Substitutions in a minibinder designed against a CUB domain-containing protein

The target was a CUB domain-containing protein from Spiruromorpha, possibly a single domain of it.

Target sequence: MSFDAEFNKKLDWTIFADCGGHLGGLNGALSAPQYPLKDSRTLNCDWHIAVAAGNLVRFTITTLDDLNSADSNGFCSSFAPNYIDVAEGPSVSARILRRYCKKEVSLSSVDSETNQLTVRYRQHGGTHFGSLFGFLAHYTTGLLYCCT

Starting sequence of the 66-residue minibinder: NPLFSSSQPEPDLRRIIRFFRREVRRYERLLRRSRGSASRAERATLRAGLAVTRAALRSAERALAQ

Predicted complex (target, then binder):
């Protein structure tokens, strides 16, 4: 039950809306700049989430509009013009845990293996002309070790 | 830093408010429908999503009121 008590603490969330930065609170939220409004800029945003040692990070997409970047087979390829990468550790250079490039039909979370995750958002200007574009996401923390 | 500010055009803020009001209702429905079928962790994720969505809505409403 210890982590379930965080329900009461989440009623006062602060949302980090700058294009990238560092987040270190027990929980947090981040968004594409100007989300949910259409934004035709080319954006390259990296958020670095680092929580206290001995904890893991759970990253969850709160709302995600169609980034319209899946290939003809529905996969998020290396050529996707718009995407969100969630990477283990302090940079995206090591390992990508998940890529998002289209509207998701169900909620899912990505759990880190350490106390750090890096989130990279790439948006190629002019590739989406809907009225809304981008994403809102949040993270929470959990202990590295669970009950036996 | 607030997610939305009073410097944004009022029609845009009104559109943002309508969007997040719809998203709050969606999360409320998901939570109701998840009773008895979703894990504790899944319900905690849904509650966090609702809380963050409500925070976004409050930010837009404050910006419009200024």
């Amino acid at each position: 039950m210890s982590f379930d008590a965080e329900f009461n603490k989440k009623l006062d969330w602060t949302i980090f809306a700058d294009c990238g930065g560092h987040l270190g609170g027990l929980n947090g939220a981040l968004s594409a700049p100007q989300y949910p409004l259409k934004d035709s800029r080319t954006l390259n945003c990296d958020w670095h989430i680092a929580v206290a040692a001995g904890n893991l990070v759970r990253f969850t997409i709160t709302t995600l509009d169609d980034l319209n970047s899946a290939d003809s087979n529905g996969f998020c390829s290396s050529f996707a013009p718009n995407y969100i990468d969630v990477a283990e550790g302090p940079s995206v250079s090591a390992r990508i845990l998940r890529r998002y490039c289209k509207k998701e039909v169900s909620l899912s979370s990505v759990d880190s293996e350490t106390n750090q995750l890096t989130v990279r958002y790439r948006q190629h200007g002019g590739t989406h002309f809907g009225s809304l574009f981008g994403f809102l996401a949040h993270y929470t923390t959990g202990l590295l070790y669970c009950c036996t | 830093n607030p997610l939305f500010s009073s410097s944004q055009p009022e029609p845009d803020l009104r559109r943002i408010i309508r969007f997040f009001r719809r998203e709050v209702r969606r999360y409320e429905r998901l939570l109701r429908r998840s009773r008895g079928s979703a894990s504790r962790a899944e319900r905690a994720t849904l509650r966090a999503g609702l809380a963050v969505t409500r925070a976004a809505l409050r930010s837009a409403e404050r910006a419009l009121a200024q």

All structures and outcomes described here were computed predictions, and none came from an experiment.

Taken on its own, Gly49→Ile, the first substitution in the binder, appeared to strongly disfavor predicted binding. Gly49, in helix 2, had only grazed target Thr62 and His138. Isoleucine pressed against Thr62, but the binder moved, and its Tyr27 and Thr45 lost their packing against target Thr62 and Thr60, respectively. The helix probably lay too close to the target's strands to admit a branched side chain. The starting design remained the parent sequence, the best so far and the basis of the next round.

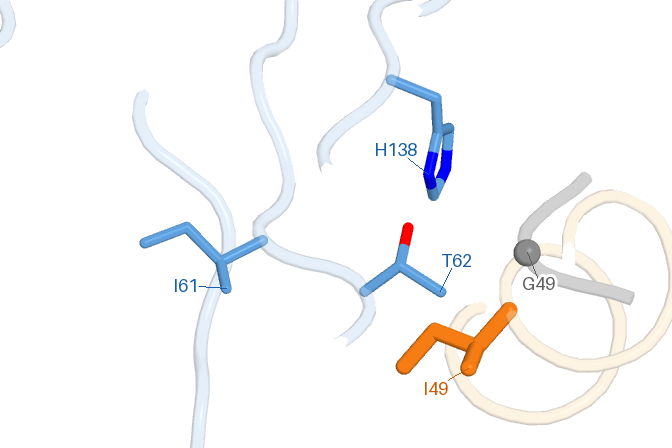
Gly49→Ile beside target Ile61, Thr62 and His138, with the old side chain in gray, the new one in orange and target residues in blue. Here and below, any dashes link polar atoms that lie close in one sampled model; the text goes by what most predictions agree on, which may be fewer bonds.

According to the model, Thr45→Asn in round 2 likely enhanced binding. Threonine at this helix 2 position had rested against target Thr60, whereas asparagine hydrogen-bonded to Thr60, Ser109 and His138. An amide can both donate and accept hydrogen bonds, which plausibly suited this polar patch. Binder Val52 also gained contact with target Ile15, while binder Leu46 left target Leu107. Asn45 entered the parent sequence.

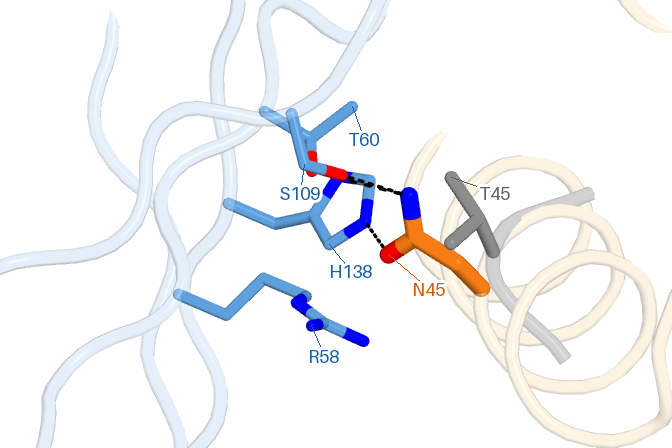
Thr45→Asn with target Arg58, Thr60, Ser109 and His138.

Compared with the parent sequence, Glu23→Arg/Ala48→Gly/Val52→Leu in round 3 was predicted to be far worse. Glu23 in helix 1 had lain against target Thr63, Ala48 in helix 2 against Trp13, and Val52 among Trp13, Ile15, Ala29, Thr62, Leu136 and His138. The variant could not be placed reliably on the target. Glycine may have loosened the helix, or leucine crowded the site, but the effects were inseparable. None was kept.

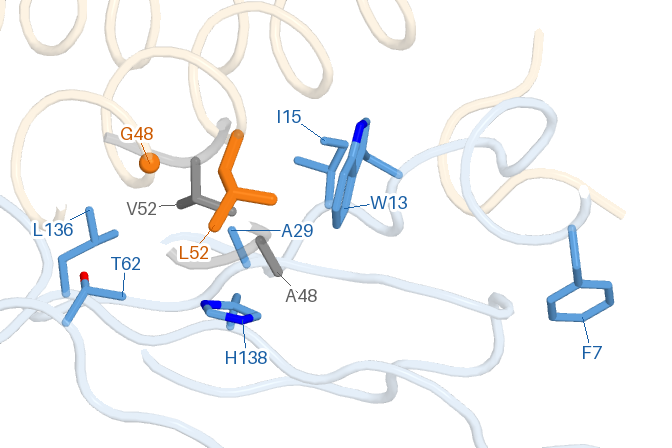
Val52→Leu/Ala48→Gly with target Phe7, Trp13, Ile15, Ala29, Thr62, Leu136 and His138.

With Arg40→Met in round 4, the modelled complex stayed about as stable as before. Neither side chain at this helix 2 position held a lasting contact with the target, so the positive charge appeared dispensable. Arg40 was retained.

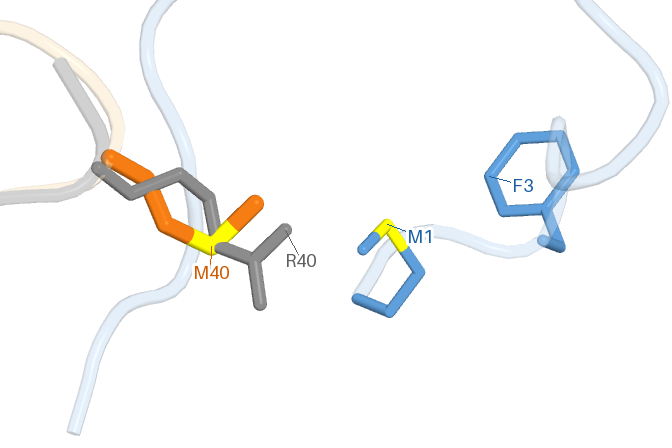
Arg40→Met with target Met1 and Phe3.

In round 5, Ala44→Gln essentially left predicted binding as it was. Alanine in helix 2 had brushed target Phe3, and the longer glutamine lay against that ring. This added contact near the target's N-terminus seemed to be worth little, and it was not carried forward.

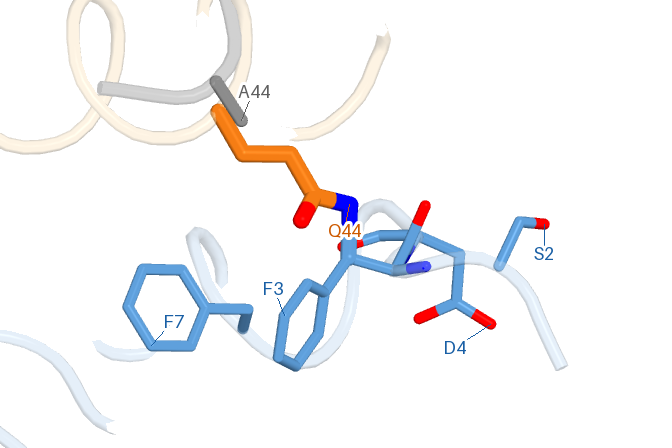
Ala44→Gln with target Ser2, Phe3, Asp4 and Phe7.

By itself, Glu23→His in round 6 appeared neutral for predicted binding. Histidine leaned on target Thr63 as glutamate had, suggesting that this contact did not require a negative charge. The parent sequence kept Glu23.

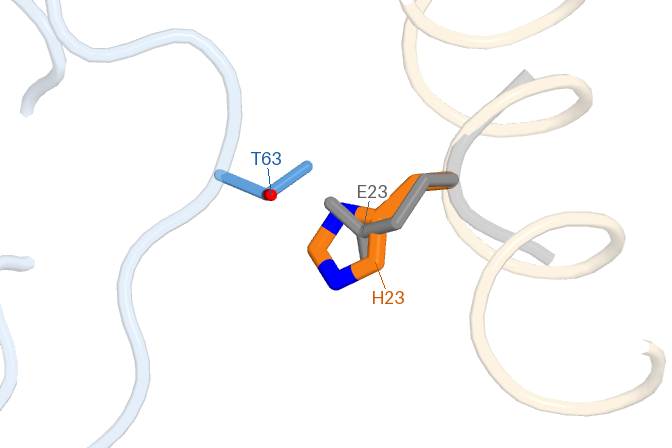
Glu23→His beside target Thr63.

The model indicated that Ala41→Ser, in round 7, likely had no effect on binding. Alanine in helix 2 had been just within reach of target Arg58, and the serine hydroxyl formed a hydrogen bond to it. Such a bond may gain little over those both groups can make with water. Ala41 stayed.

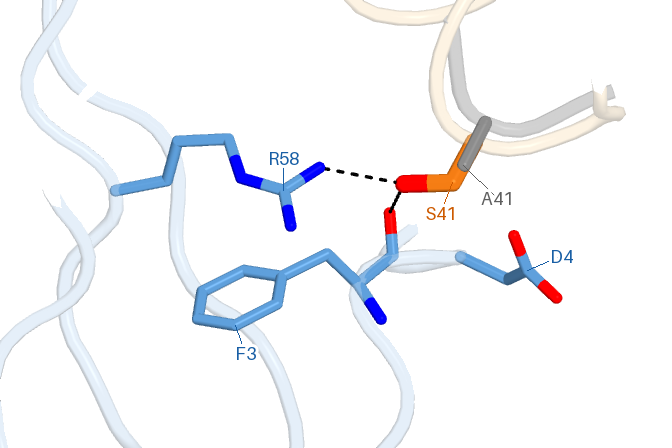
Ala41→Ser with target Phe3, Asp4 and Arg58.

In round 8, Gly49→Leu was predicted to bind far worse than the parent sequence and was discarded. Where glycine had skimmed target Thr62 and His138, leucine left the model without a dependable placement for the binder. Leucine is a good helix former, so this result and that for isoleucine pointed to a lack of room.

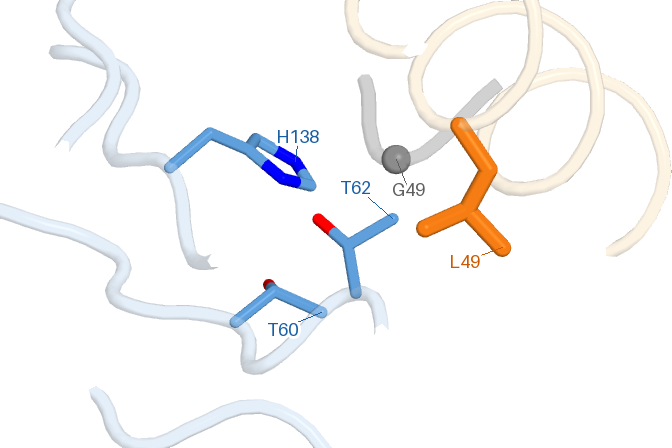
Gly49→Leu with target Thr60, Thr62 and His138.

Owing to Phe19→Leu in round 9, the modelled complex weakened. Phenylalanine in helix 1 had contacted target loop residues Tyr35, Pro36 and Leu132, and leucine reached only Leu132. Flat rings sit well against tyrosine and proline, and hydrophobicity alone was apparently no substitute. Phe19 was retained.

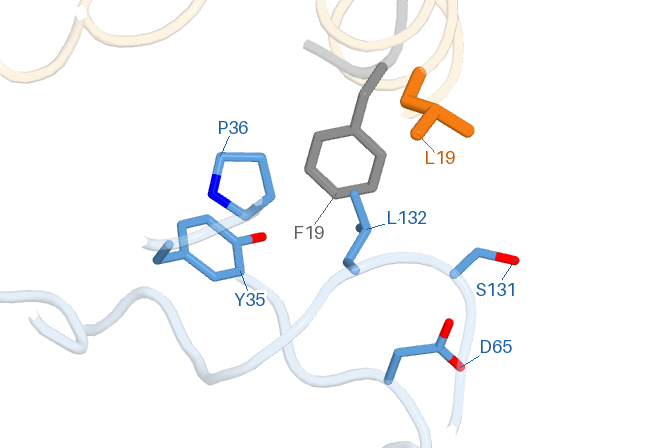
Phe19→Leu with target Tyr35, Pro36, Asp65, Ser131 and Leu132.

The effect of Leu3→Met in round 10 was to boost predicted binding. Leucine, in the binder's N-terminal loop, had rested on target Ile15. Methionine preserved that contact and also reached Tyr35, probably because its longer, unbranched side chain could span the two nonpolar surfaces. Met3 joined Asn45 in the parent sequence.

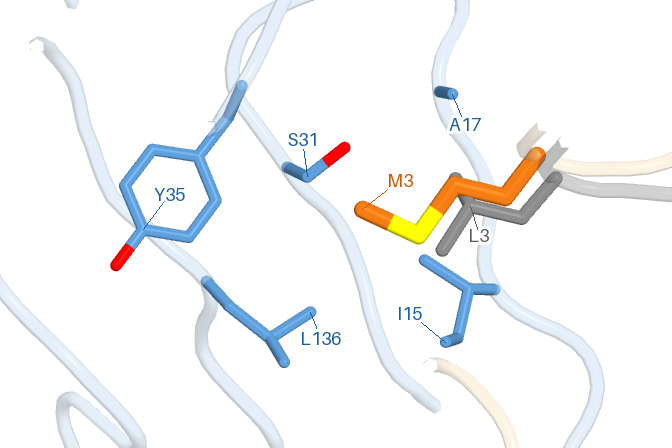
Leu3→Met with target Ile15, Ala17, Ser31, Tyr35 and Leu136.

Taken together, Glu23→Ser/Val52→Phe/Ala56→Trp in round 11 appeared to strongly disfavor predicted binding. Serine lost target Thr63. Phe52 kept Trp13, Ile15, Ala29 and His138 but exchanged Thr62 and Leu136 for Asn27 and Gly28. Trp56 in helix 2 lay against Ile15, Ala29 and Leu136, where alanine had made only glancing contact with Ile15 and Leu136.

The binder also changed position. Its Asn45 gained a backbone hydrogen bond to target His138 and its Ala48 moved from target Trp13 to Phe7, while its Phe4 left target Pro36 and its Tyr27 lost a hydrogen bond to the target Thr62 backbone. The large rings may have pried helix 2 from its seat, although no substitution could be singled out. The set was discarded.

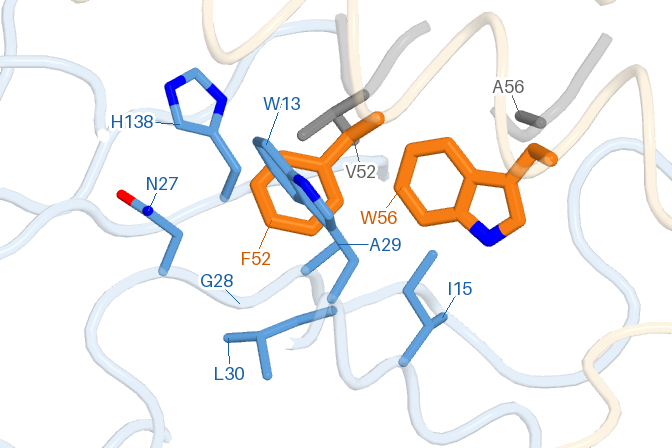
Val52→Phe/Ala56→Trp with target Trp13, Ile15, Asn27, Gly28, Ala29, Leu30 and His138.

From the model's prediction, Arg15→Ala in round 12 likely diminished binding. Arginine in helix 1 had only lightly touched target Leu37 and Ser131, and alanine made no persistent contact. However, binder Asp12 and Ile16 also lost target Leu37, and binder Phe19 lost target Tyr35. The long side chain may have steadied this part of the helix against the target's loops. Arg15 was kept.

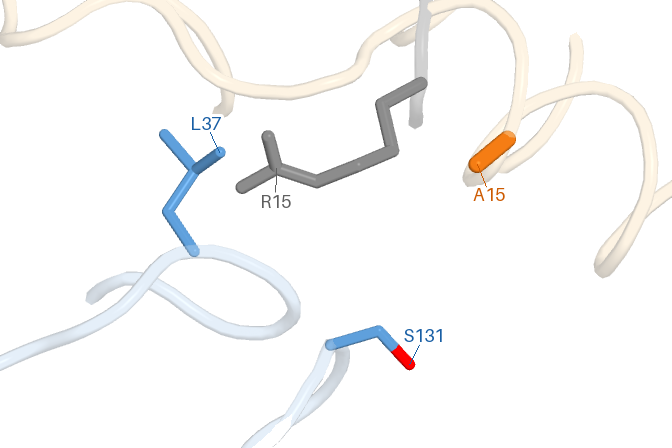
Arg15→Ala with target Leu37 and Ser131.

Relative to the parent sequence, Val52→Ile in round 13 was predicted to be worse. Isoleucine maintained valine's contacts with target Trp13, Ile15, Ala29, Leu136 and His138 but lost Thr62. This largely nonpolar site seemed to fit valine closely, with little space for another carbon, consistent with the earlier sets containing leucine or phenylalanine here. Val52 remained.

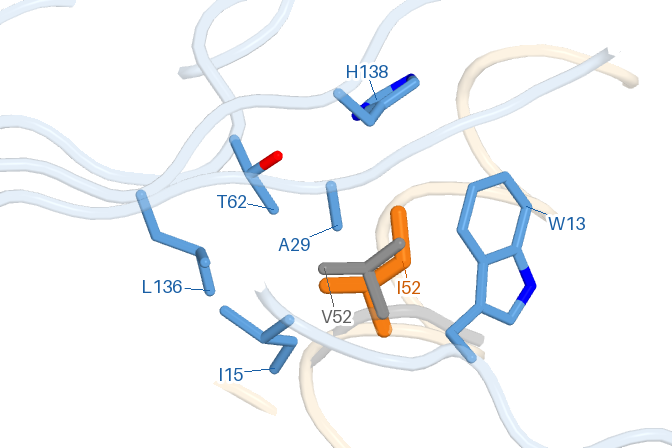
Val52→Ile with target Trp13, Ile15, Ala29, Thr62, Leu136 and His138.

Under Phe4→Tyr in round 14, the modelled complex held about as well as before. Phenylalanine in the N-terminal loop had lain on target Pro36, whereas tyrosine rested against Tyr35 and hydrogen-bonded to its backbone. The gain and loss may have cancelled, and the parent sequence was unchanged.

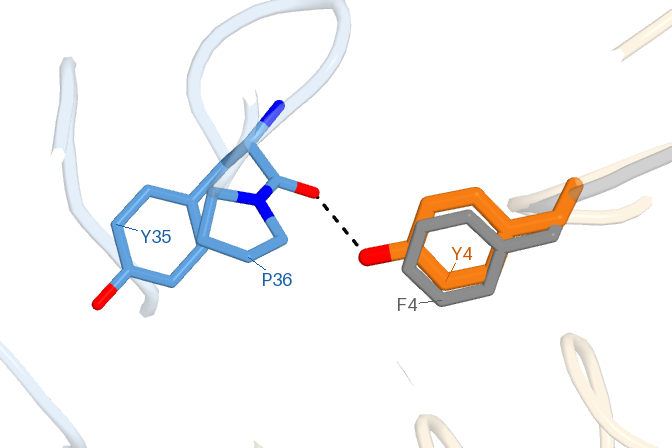
Phe4→Tyr with target Tyr35 and Pro36.

In round 15, Ala55→Arg sharply reduced predicted binding. Alanine in helix 2 had sat against target Trp13, while arginine found no stable partner. A methyl group probably suited the indole surface better than a long, charged side chain, although the lost contact alone did not explain so large a drop. Ala55 was retained.

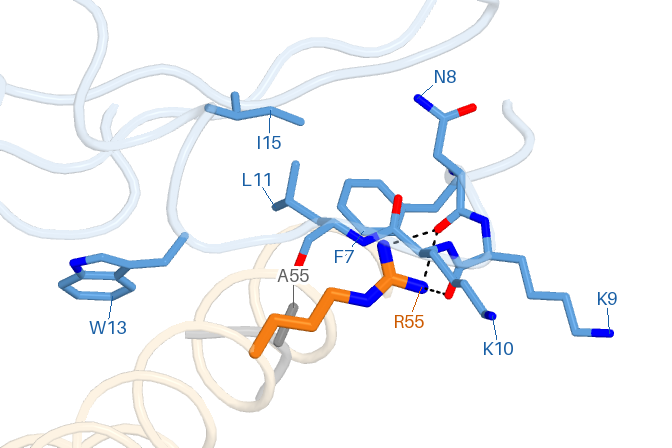
Ala55→Arg with target Phe7, Asn8, Lys9, Lys10, Leu11, Trp13 and Ile15.

As a set, Phe4→Tyr/Gln8→Trp/Phe19→His in round 16 appeared to favor predicted binding. Tyr4 again gave up target Pro36 and hydrogen-bonded to the Tyr35 backbone. In the same binder loop, Gln8 had grazed target Leu37, and tryptophan instead lay against Gln34. His19 preserved contact with target Pro36 and Leu132 and replaced packing against Tyr35 with a hydrogen bond. Unlike leucine, histidine offered a flat ring, with polar nitrogens besides. Since Tyr4 alone had been neutral, the gain presumably involved Trp8, His19 or the combination. All three entered the parent sequence.

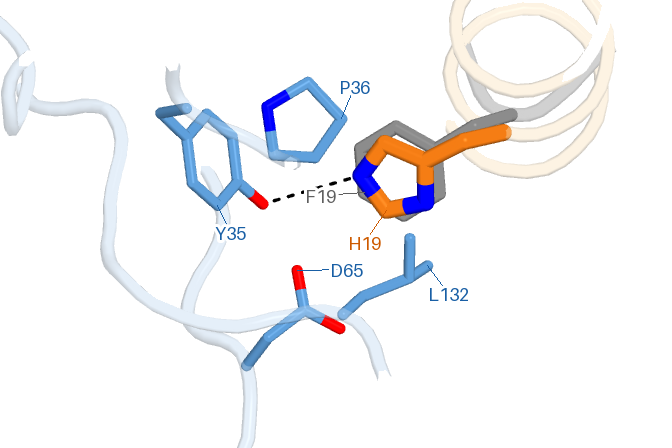
Phe19→His with target Tyr35, Pro36, Asp65 and Leu132.

The model suggested that Trp8→Thr/Ile16→Trp/Arg47→Tyr, in round 17, greatly diminished binding. Threonine lost target Gln34. Ile16 in helix 1 had contacted target Pro36 and Leu37, and tryptophan traded Leu37 for Phe133. Arg47 in helix 2 had lacked a regular partner, whereas tyrosine lay against target Phe3, Asp4 and Phe7 and hydrogen-bonded to Asp4.

The binder settled differently, with its Ala48 gaining target His138, but its Met3 lost target Ile15, its Tyr4 the bond to the Tyr35 backbone, and its Asp12 the contact with Leu37. The new contacts apparently did not repay the loosening of the binder's N-terminal region. Individual contributions were unresolved, and none was carried forward.

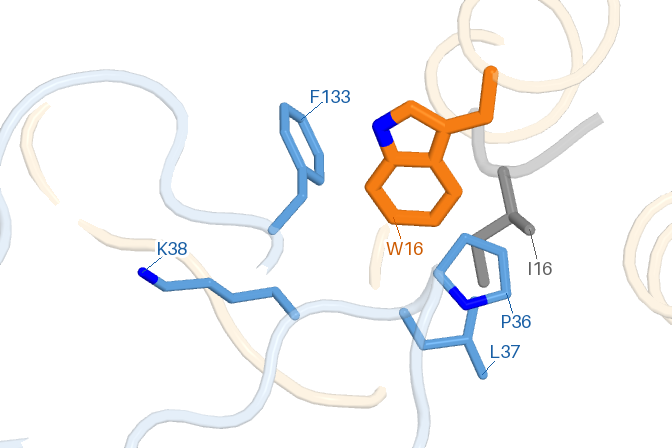
Ile16→Trp with target Pro36, Leu37, Lys38 and Phe133.

In round 18, Phe20→Trp/Arg40→Tyr/Gly49→Gln was predicted to bind worse than the parent sequence. Trp20 in helix 1 kept phenylalanine's contacts with target Tyr35 and Pro36 and added Leu136. Arg40 had by then come to rest against target Asp4, a contact tyrosine lacked. Gln49 filled the space beside target Thr60 and Thr62 and hydrogen-bonded to the Ile61 backbone.

Binder Trp8 gained target Leu37 and binder Ala48 gained His138, but hydrogen bonds were lost from binder His19 to target Tyr35, from Arg26 to the Thr62 backbone, and from Asn45 to Thr60. Crowding at position 49 would fit the earlier rounds, though it was not isolated here. The set was not adopted.

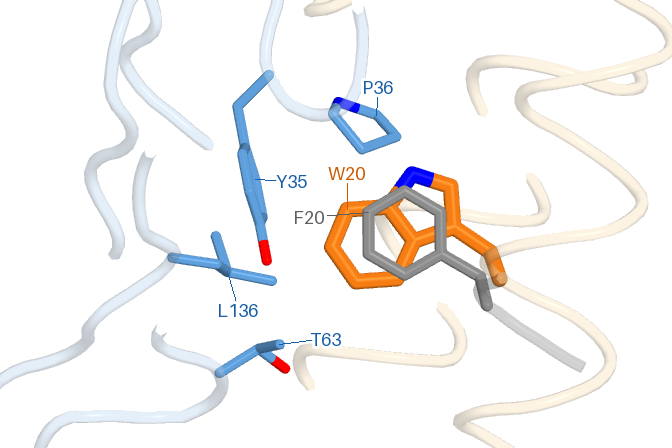
Phe20→Trp with target Tyr35, Pro36, Thr63 and Leu136.

With Arg40→Ile in round 19, the modelled complex remained about as strong as before. Isoleucine gave up arginine's contact with target Asp4 and formed no lasting replacement. As with methionine, the result suggested that this position contributed little. Arg40 stayed.

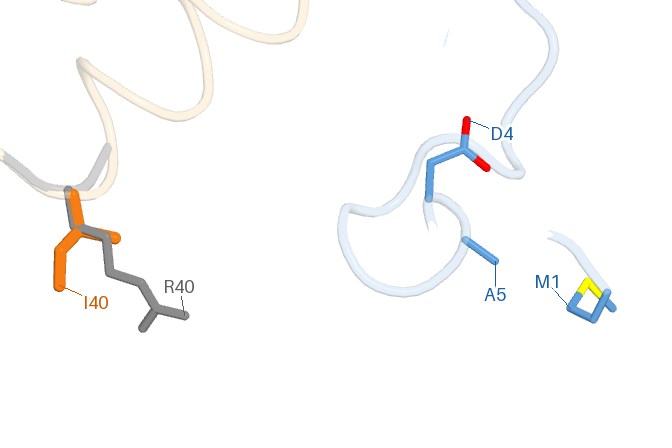
Arg40→Ile with target Met1, Asp4 and Ala5.

The best design overall was that of round 16, which differed from the start by Leu3→Met/Phe4→Tyr/Gln8→Trp/Phe19→His/Thr45→Asn. It was predicted to bind far better than the starting design, and its interface was modelled with confidence.

Final binder sequence: NPMYSSSWPEPDLRRIIRHFRREVRRYERLLRRSRGSASRAERANLRAGLAVTRAALRSAERALAQ

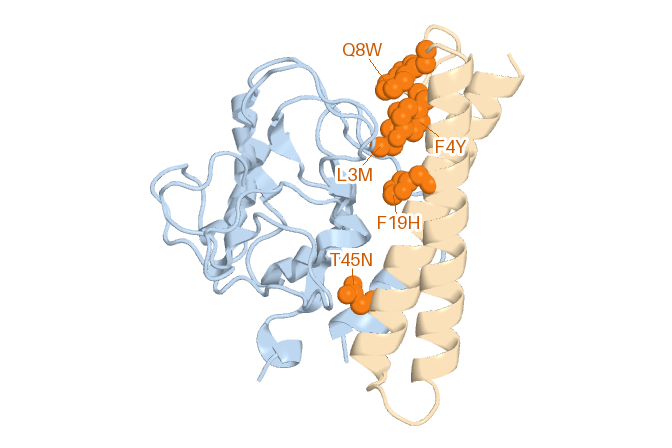
The whole final complex, with the target in pale blue, the binder in pale orange and side chains that differ from the start as orange spheres.

The predictions favored a closely seated helix 2 with small side chains toward the target: glycine at binder position 49 beside target Thr62, valine at 52 among Trp13, Ile15, Ala29 and Leu136, and alanine at 55 against Trp13. Ala48 also met Trp13 but was never varied alone. The polar patch of target Thr60, Ser109 and His138 favored a hydrogen-bonding amide, asparagine, at binder position 45.

Along the target loop from Gln34 to Leu37, the predictions favored a ring at binder position 19 and arginine at 15, which in the final model hydrogen-bonded to the target Gly130 backbone. Methionine was preferred to leucine at position 3, against target Ile15. Tyr4, Trp8 and His19 were supported as a group. Binder Asp12, Ile16 and Phe20 also lined that loop, and Arg26 and Tyr27 bonded to the target Thr62 backbone, though none of these was tested singly.

Binder positions 23, 40, 41 and 44 tolerated the single substitutions tried without predicted gain. The predictions argued against added bulk at 49 and 52, arginine at 55, leucine at 19 and shortening of Arg15, and against new contacts made at the expense of the binder's existing seat on the target.